# Tuning a minibinder against an AsnC family regulator

The target is an AsnC family transcriptional regulator from Crocinitomicaceae.

Target sequence: MKELDKTDRKIIQILQNNSDLNTKQVAAQLDLTTTPVYERIKRLEREGVIEKYVAKVNAKKLGLNLLIYTHVSLKEHTKEFLANFERQVVSIDAVIECHHVSGEHDYLLKVLVKNMDDYRDFLTERLSKIKNIGNVHSSFVVSEIKKDGIYHN

The site considered here combines a helical stretch, from Met116 to Ser128, with strand and loop residues from Ile133 to Ser143 and a few others, including Leu66 and Lys75. The binder is a helical miniprotein of 66 residues, which starts out with no reliably predicted position on the target.

Starting binder: QEAEEIKRALAEAIEEFKEFLERRSNSDDDDEDDEIKFMFEYNVYIAYLQWLKALLRRAIAEERQQ

This is the structural model for those sequences.
């Protein structure tokens, strides 16, 4: 596997900010010709450095106005209970991220819903029905300060 | 304007919370599943009220900086 060089890192930075650019436009920003830039991009895709291209969507334009970080603690931590929780959480569309975390809680969920009624239903009709739930704490996002999602290397 | 909308939402949430608590005080609480559901709903109401208060403080502060 080839290590990332300075040009690779610049390409990654450019594409993270705007992947609607064609290869010629990317090459122009780097003062390079098109062919070597195209070959580098295809290598980055083939090697999995660039995993996929997706649209970045404005959640508020979809009416998804409530963002919550839900902290979950389980009563028991056997492999079966962990796997059961993870399987059921993955199936919940409102949960857009789930991490097994260290500290006071076992899991940190990023939950995006339209309103409080939907969040209450998520907790009472989906989350509470998962066996082995011990404690749940909800942190409602007041303001999103930085969410660009850009990796710097 | 934004602050007034948040004040109305807060007043409504407070009334819903009071009604929720009244329903609990009038019910037979022998069912463990109902107790778990109450705990989840109670914590949600508290967190939601705290969130609306934080939004209101921010909206008022923004208006006063003008």
């Amino acid at each position: 596997m080839k290590e990332l060089d300075k040009t690779d890192r610049k390409i990654i930075q450019i594409l993270q900010n705007n992947s609607d650019l064609n290869t010629k436009q990317v090459a122009a920003q780097l003062d390079l010709t098109t062919t070597p830039v195209y070959e580098r991009i295809k290598r980055l895709e083939r090697e999995g450095v660039i995993e996929k291209y997706v649209a970045k969507v404005n959640a508020k334009k979809l009416g998804l106005n409530l963002l919550i970080y839900t902290h979950v603690s389980l009563k028991e931590h056997t492999k079966e209970f962990l796997a059961n929780f993870e399987r059921q959480v993955v199936s919940i569309d409102a949960v857009i991220e789930c991490h097994h975390v260290s500290g006071e809680h076992d899991y940190l969920l990023k939950v995006l819903v339209k309103n409080m009624d939907d969040y209450r239903d998520f907790l009472t009709e989906r989350l509470s029905k998962i066996k082995n739930i011990g404690n749940v704490h909800s942190s409602f996002v007041v303001s999103e300060i930085k969410k660009d999602g850009i990796y710097h290397n | 304007q934004e602050a007034e909308e948040i004040k109305r939402a807060l007043a409504e949430a407070i009334e819903e919370f009071k009604e929720f608590l009244e329903r609990r005080s009038n019910s037979d609480d022998d069912d463990e599943d109902d107790e778990i559901k109450f705990m989840f709903e109670y914590n949600v109401y508290i967190a939601y009220l705290q969130w609306l208060k934080a939004l209101l403080r921010r909206a008022i502060a923004e208006e006063r900086q003008q």

All structures and outcomes below are computed predictions, and none has been tested at the bench. Each variant is compared with the parent, meaning the best design up to that point.

## Variant 1: F40L

What happens when Phe40, in the binder's second helix, becomes a smaller leucine?

Prediction: The variant comes out level with the parent, which stays. Neither settles convincingly on the target, so there are no dependable contacts to compare.

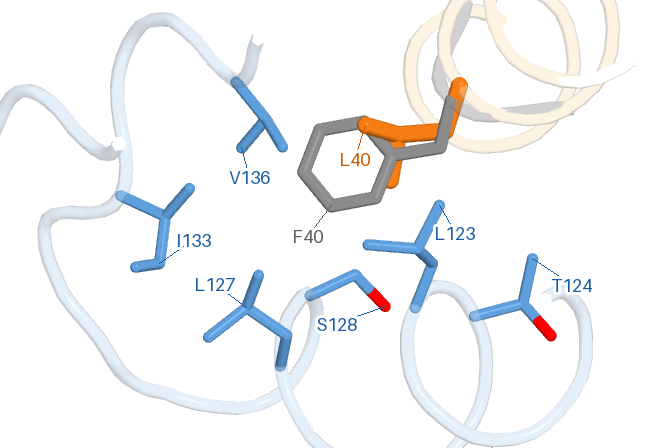
F40L, with the old side chain in gray, the new one in orange, and target residues including Leu123, Leu127 and Val136 in blue. Throughout, dashed lines are the polar contacts of just the one model drawn; some don't hold up in repeat predictions, and the text doesn't count them.

## Variant 2: L55F

Does an aromatic ring in place of Leu55, farther along that helix, make a difference?

Prediction: Predicted affinity holds about steady. The binder's placement remains too uncertain to interpret, and Leu55 is retained.

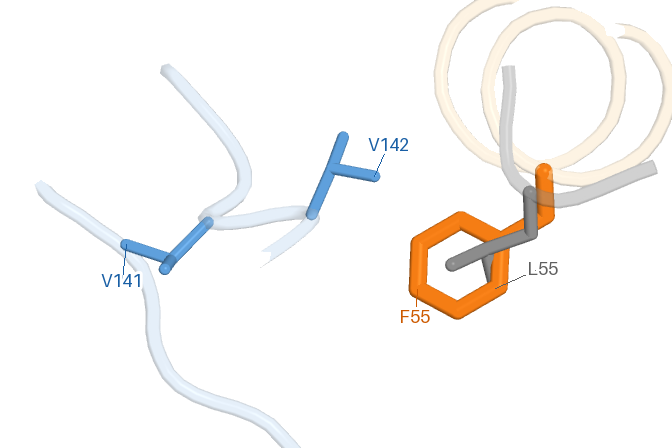
L55F, shown with target Val141 and Val142.

## Variant 3: N43D

What if Asn43 in the binder's second helix becomes a negatively charged aspartate?

Prediction: The modelled interaction gets stronger. Where the parent has no clear placement, this variant has one, with Asp43 lying against target Val136, His137 and Ser138 and hydrogen bonding to the side chain and backbone of Ser138. Aspartate is a good hydrogen bond acceptor, which may help it anchor the helix to this strand. N43D is carried forward.

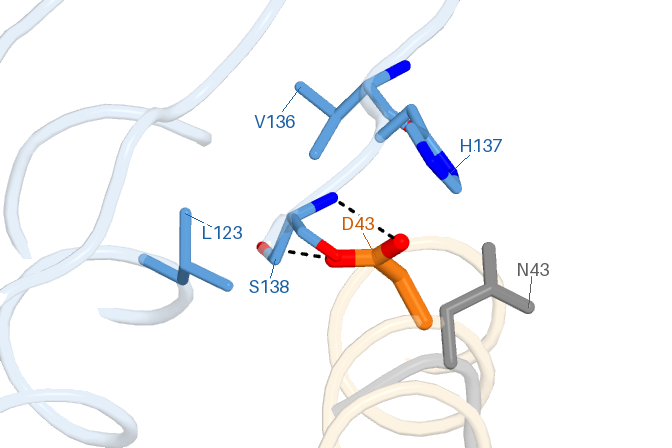
N43D, shown with target Val136, His137 and Ser138.

## Variant 4: I36L

Does the branching of Ile36, early in the binder's second helix, matter?

Prediction: Switching to leucine is predicted to be harmless, but no help. Either isomer rests against target Ser128. Binder Met39 picks up a contact with target Asn135 without evident benefit, and the parent stays.

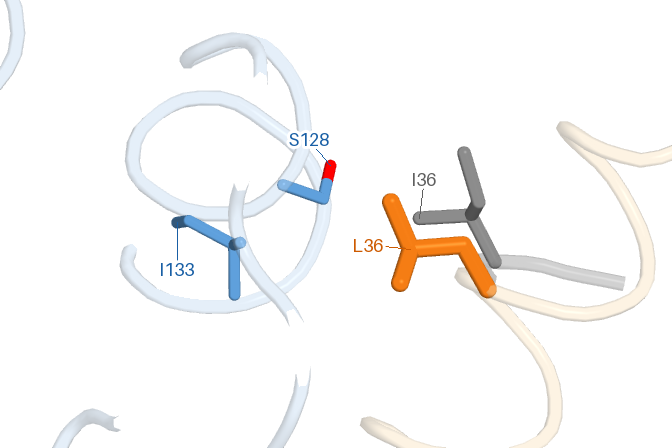
I36L, shown with target Ser128 and Ile133.

## Variant 5: W51L

How does leucine compare with the bulky Trp51 in the binder's second helix?

Prediction: The two come out about even. Tryptophan touches target Leu66, Phe140 and Val142 and hydrogen bonds to the backbone of Val141. Leucine keeps only Phe140 and Val142, while binder Met39 gains contact with target Asn135. The hydrogen bond appears dispensable, but W51L is not adopted.

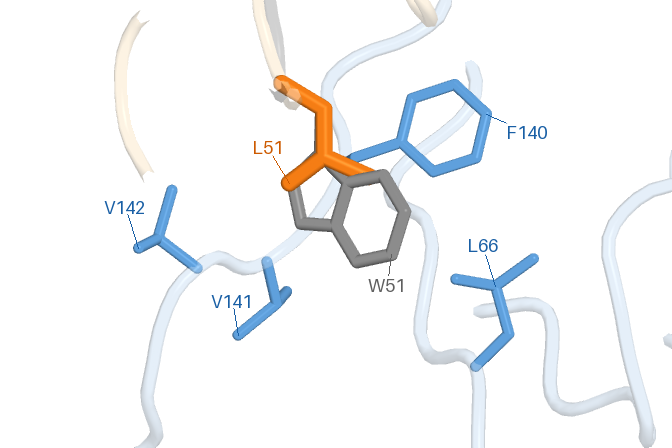
W51L, shown with target Leu66, Phe140, Val141 and Val142.

## Variant 6: V44A

What follows from trimming the binder's Val44, next to Asp43, to alanine?

Prediction: Predicted affinity rises. Valine meets Tyr119, Arg120 and Leu123 on the target helix, whereas alanine reaches only Tyr119. Its neighbors gain, however: binder Glu41 forms a salt bridge with target Arg120, binder Tyr45 leans on that arginine, and Asp43 hydrogen bonds to target His137. The smaller side chain probably lets the helices fit together more comfortably. V44A joins the parent.

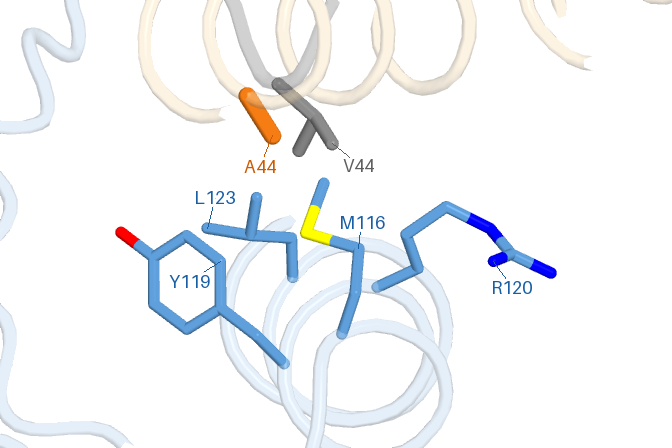
V44A, shown with target Tyr119, Arg120 and Leu123.

## Variant 7: I36V

What if the binder's Ile36 is shortened to valine?

Prediction: The modelled interaction is essentially unchanged. Valine still reaches target Ser128, suggesting that isoleucine's extra carbon adds little. Ile36 stays.

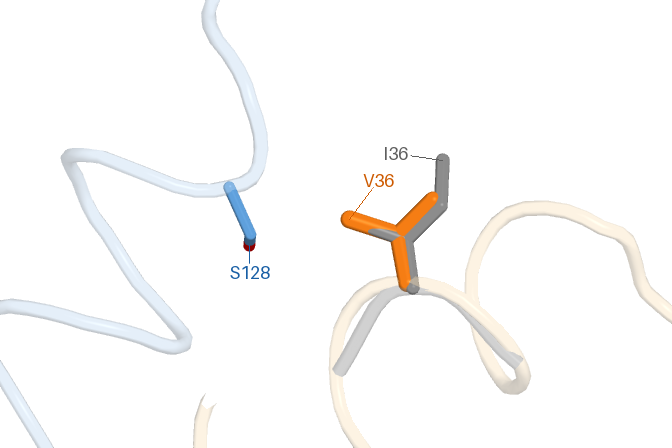
I36V, shown with target Ser128.

## Variant 8: W51Y

How does tyrosine fare in place of the binder's Trp51?

Prediction: This variant comes out ahead. Tyr51 keeps the contacts with target Leu66, Phe140 and Val142, and now packs against Val141 instead of hydrogen bonding to its backbone. The gain comes despite losing the Glu41 salt bridge to target Arg120 and the Asp43 hydrogen bond to target His137. Tyrosine may fit this hydrophobic patch better than tryptophan while covering more of it than leucine. W51Y is kept.

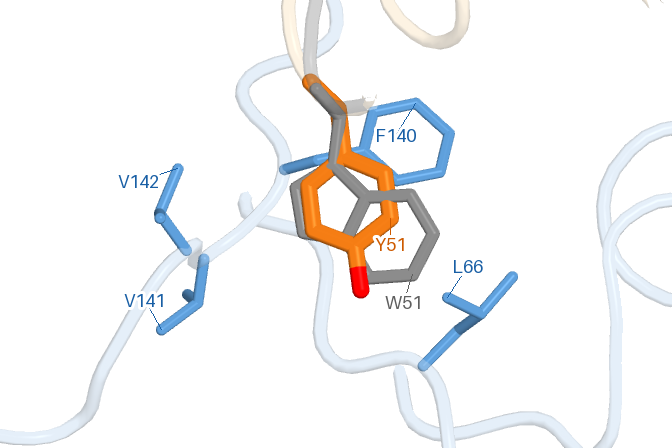
W51Y, shown with target Leu66, Phe140, Val141 and Val142.

## Variant 9: E41K

What does reversing the charge of Glu41, in the binder's second helix, do?

Prediction: Predicted affinity falls. Both glutamate and lysine touch target Thr124, so the direct contacts do not explain the drop. A plausible cause is repulsion between lysine and the target's nearby Arg120. Glu41 is retained.

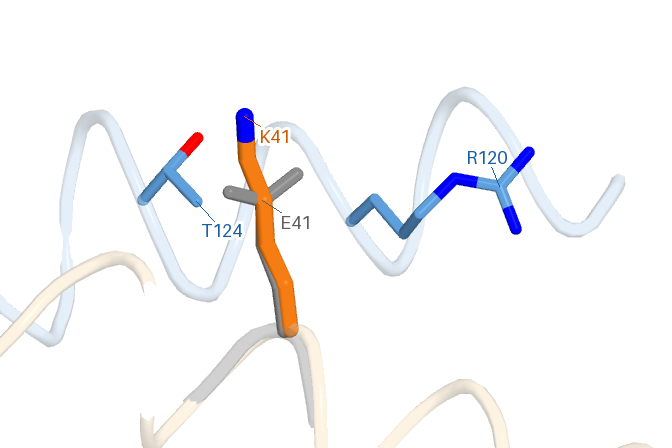
E41K, shown with target Arg120 and Thr124.

## Variant 10: F20L

What happens when Phe20, in the binder's first helix, becomes leucine?

Prediction: By the model, this variant is more likely to bind. Neither residue makes lasting contact with the target, so the effect is presumably indirect, perhaps through the way the binder's helices pack together.

Elsewhere, binder Glu41 settles against target Arg120, and Asp43 regains its hydrogen bond to target His137. Against that, Asp43 loses its packing with target Val136, binder Tyr45 loses its packing with Arg120, and binder Glu16 approaches the similarly charged target Asp117. These mixed shifts offer no clean explanation. F20L is carried forward.

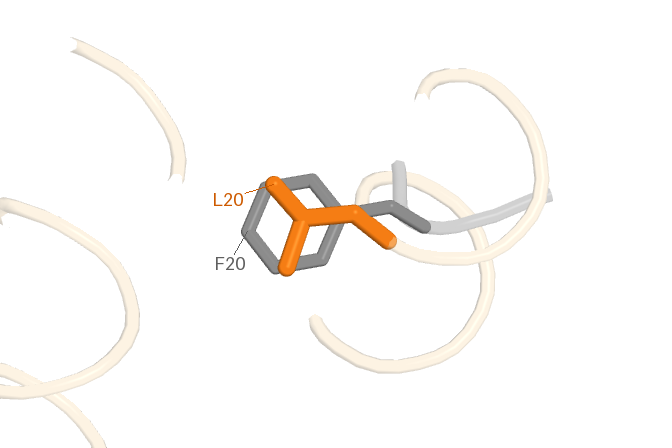
F20L, with no target residue near enough to be drawn.

## Variant 11: M39R

Does a charged arginine in place of Met39, in the binder's second helix, change anything?

Prediction: Predicted affinity hardly moves. Methionine only grazes target Gly134, while arginine hydrogen bonds to its backbone. Binder Asp43 meanwhile loses a hydrogen bond to target Ser138, so the changes may cancel. Met39 stays.

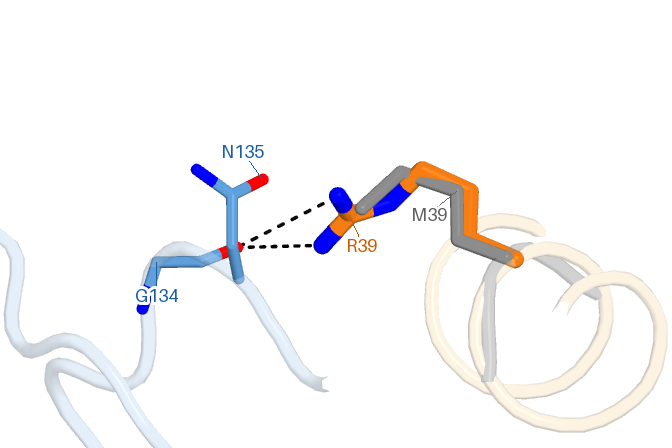
M39R, shown with target Gly134 and Asn135.

## Variant 12: E41D

What if the binder's Glu41 keeps its charge but is shortened to aspartate?

Prediction: The modelled interaction gets weaker. In this parent, Glu41 lies against target Arg120 and Thr124 and forms a salt bridge with the arginine. Aspartate preserves the bridge but loses the packing, and binder Asp43 loses its hydrogen bond to target His137.

Binder Tyr45 regains packing with Arg120 and binder Glu16 moves away from target Asp117, apparently without making up the difference. Reach seems to matter along with charge, and the parent stays.

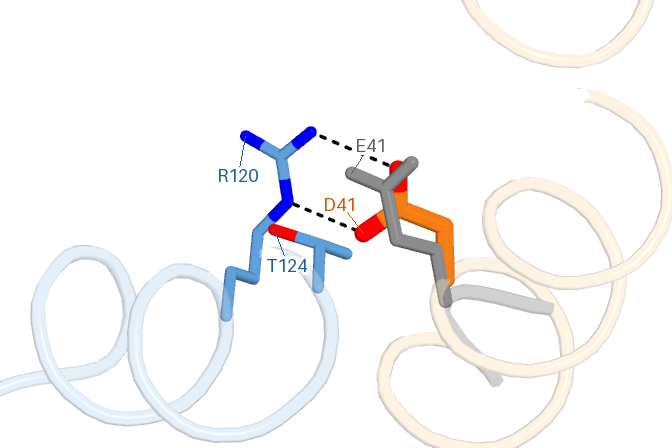
E41D, shown with target Arg120 and Thr124.

## Variant 13: D29S

How does the binder respond when its loop residue Asp29 becomes a neutral serine?

Prediction: The variant ties with the parent, or nearly so. Neither side chain engages the target consistently, which may be why the charge matters little. Asp29 is retained.

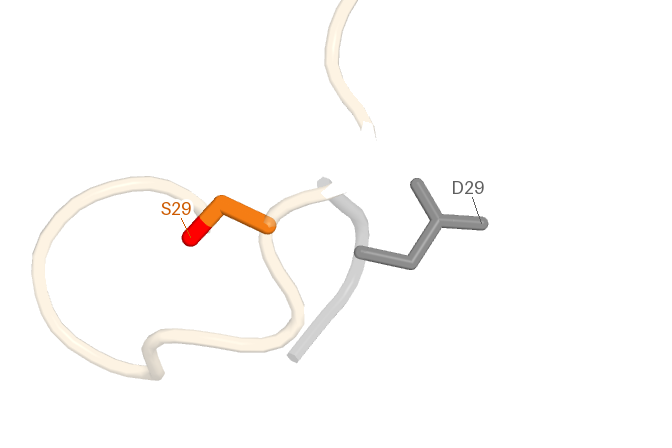
D29S, with the old binder overlaid on the new pose and no target residue near enough to be drawn.

## Variant 14: I36L

What does leucine at binder position 36 do in the current parent?

Prediction: By the model, binding is about as likely as before. Leucine and isoleucine again both touch target Ser128, a contact that seems indifferent to their shape. The parent is unchanged.

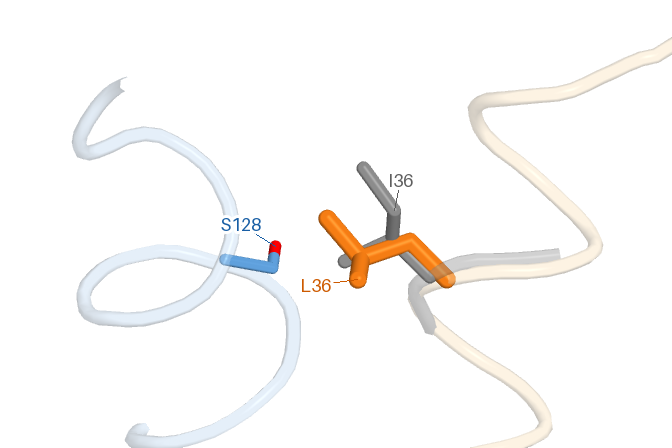
I36L, shown with target Ser128.

## Variant 15: E41Y

What happens with an uncharged, aromatic tyrosine in place of the binder's Glu41?

Prediction: The substitution is predicted to be harmful. Tyrosine still lies against target Arg120, but gives up the salt bridge and the contact with target Thr124. Binder Ile36 also parts from target Ser128, and Asp43 loses a hydrogen bond to target Ser138, suggesting that the ring disturbs the wider fit. Glu41 stays.

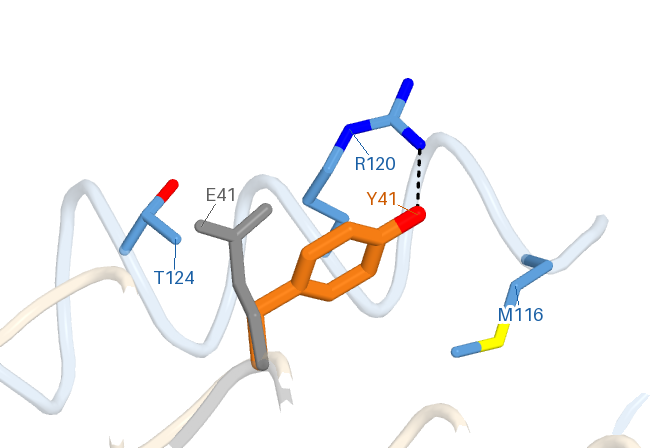
E41Y, shown with target Met116, Arg120 and Thr124.

## Variant 16: F40L

How does leucine compare with the binder's Phe40 in the current parent?

Prediction: Neither comes out clearly ahead. Phenylalanine sits among target Leu123, Leu127, Ser128, Ile133 and Val136, and leucine reaches all but Ile133. Binder Glu32 also gains a salt bridge with target Lys75. Leucine may fill this mostly hydrophobic patch well enough, or the bridge may offset a small loss. Phe40 is retained.

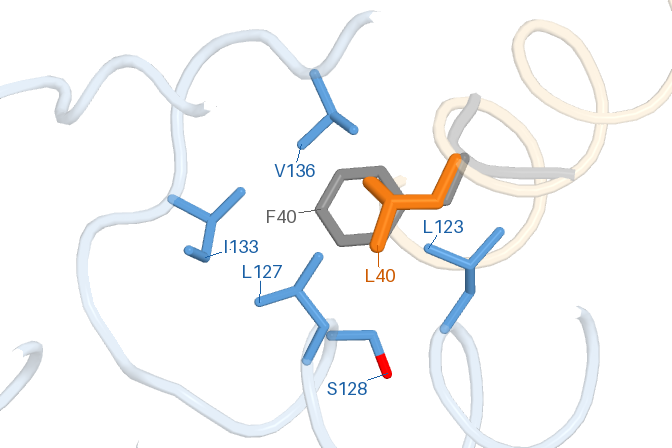
F40L, shown with target Leu123, Leu127, Ser128, Ile133 and Val136.

## The final design: F20L+N43D+V44A+W51Y

The best design combines these four substitutions. It comes out far ahead of the starting binder in the prediction, and its interface is modelled with confidence.

Final binder: QEAEEIKRALAEAIEEFKELLERRSNSDDDDEDDEIKFMFEYDAYIAYLQYLKALLRRAIAEERQQ

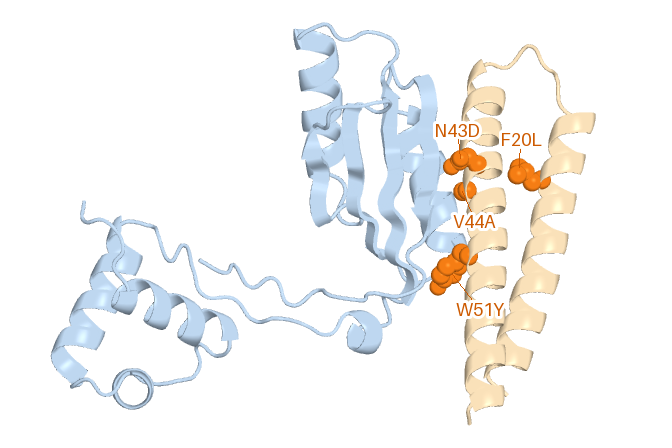
The final complex, with the target in pale blue, the binder in pale orange and the side chains of F20L+N43D+V44A+W51Y as orange spheres.

## What this target wants from a binder

The predictions favor an interface carried by the binder's second helix, spanning the target's helix and strand. They prefer aspartate at position 43 to hydrogen bond with target His137 and Ser138, a small alanine at 44 against target Tyr119, and tyrosine at 51 over target Leu66, Phe140, Val141 and Val142. At 41 they favor glutamate, which has the charge for target Arg120 and the reach for Thr124.

A sizeable hydrophobic residue at binder position 40, either phenylalanine or leucine, suits the patch around target Leu123, Leu127 and Val136. Binder Tyr45, Ala47 and Tyr48 between them cover target Met116 and Phe140, though no variant tests them. Position 36 accepts isoleucine, leucine or valine, and away from the interface leucine is preferred to phenylalanine at 20.

The predictions argue against a positive, shorter or aromatic side chain at 41, and against the extra bulk of valine at 44. They also give little reason to chase an added polar contact when an existing one is lost in exchange.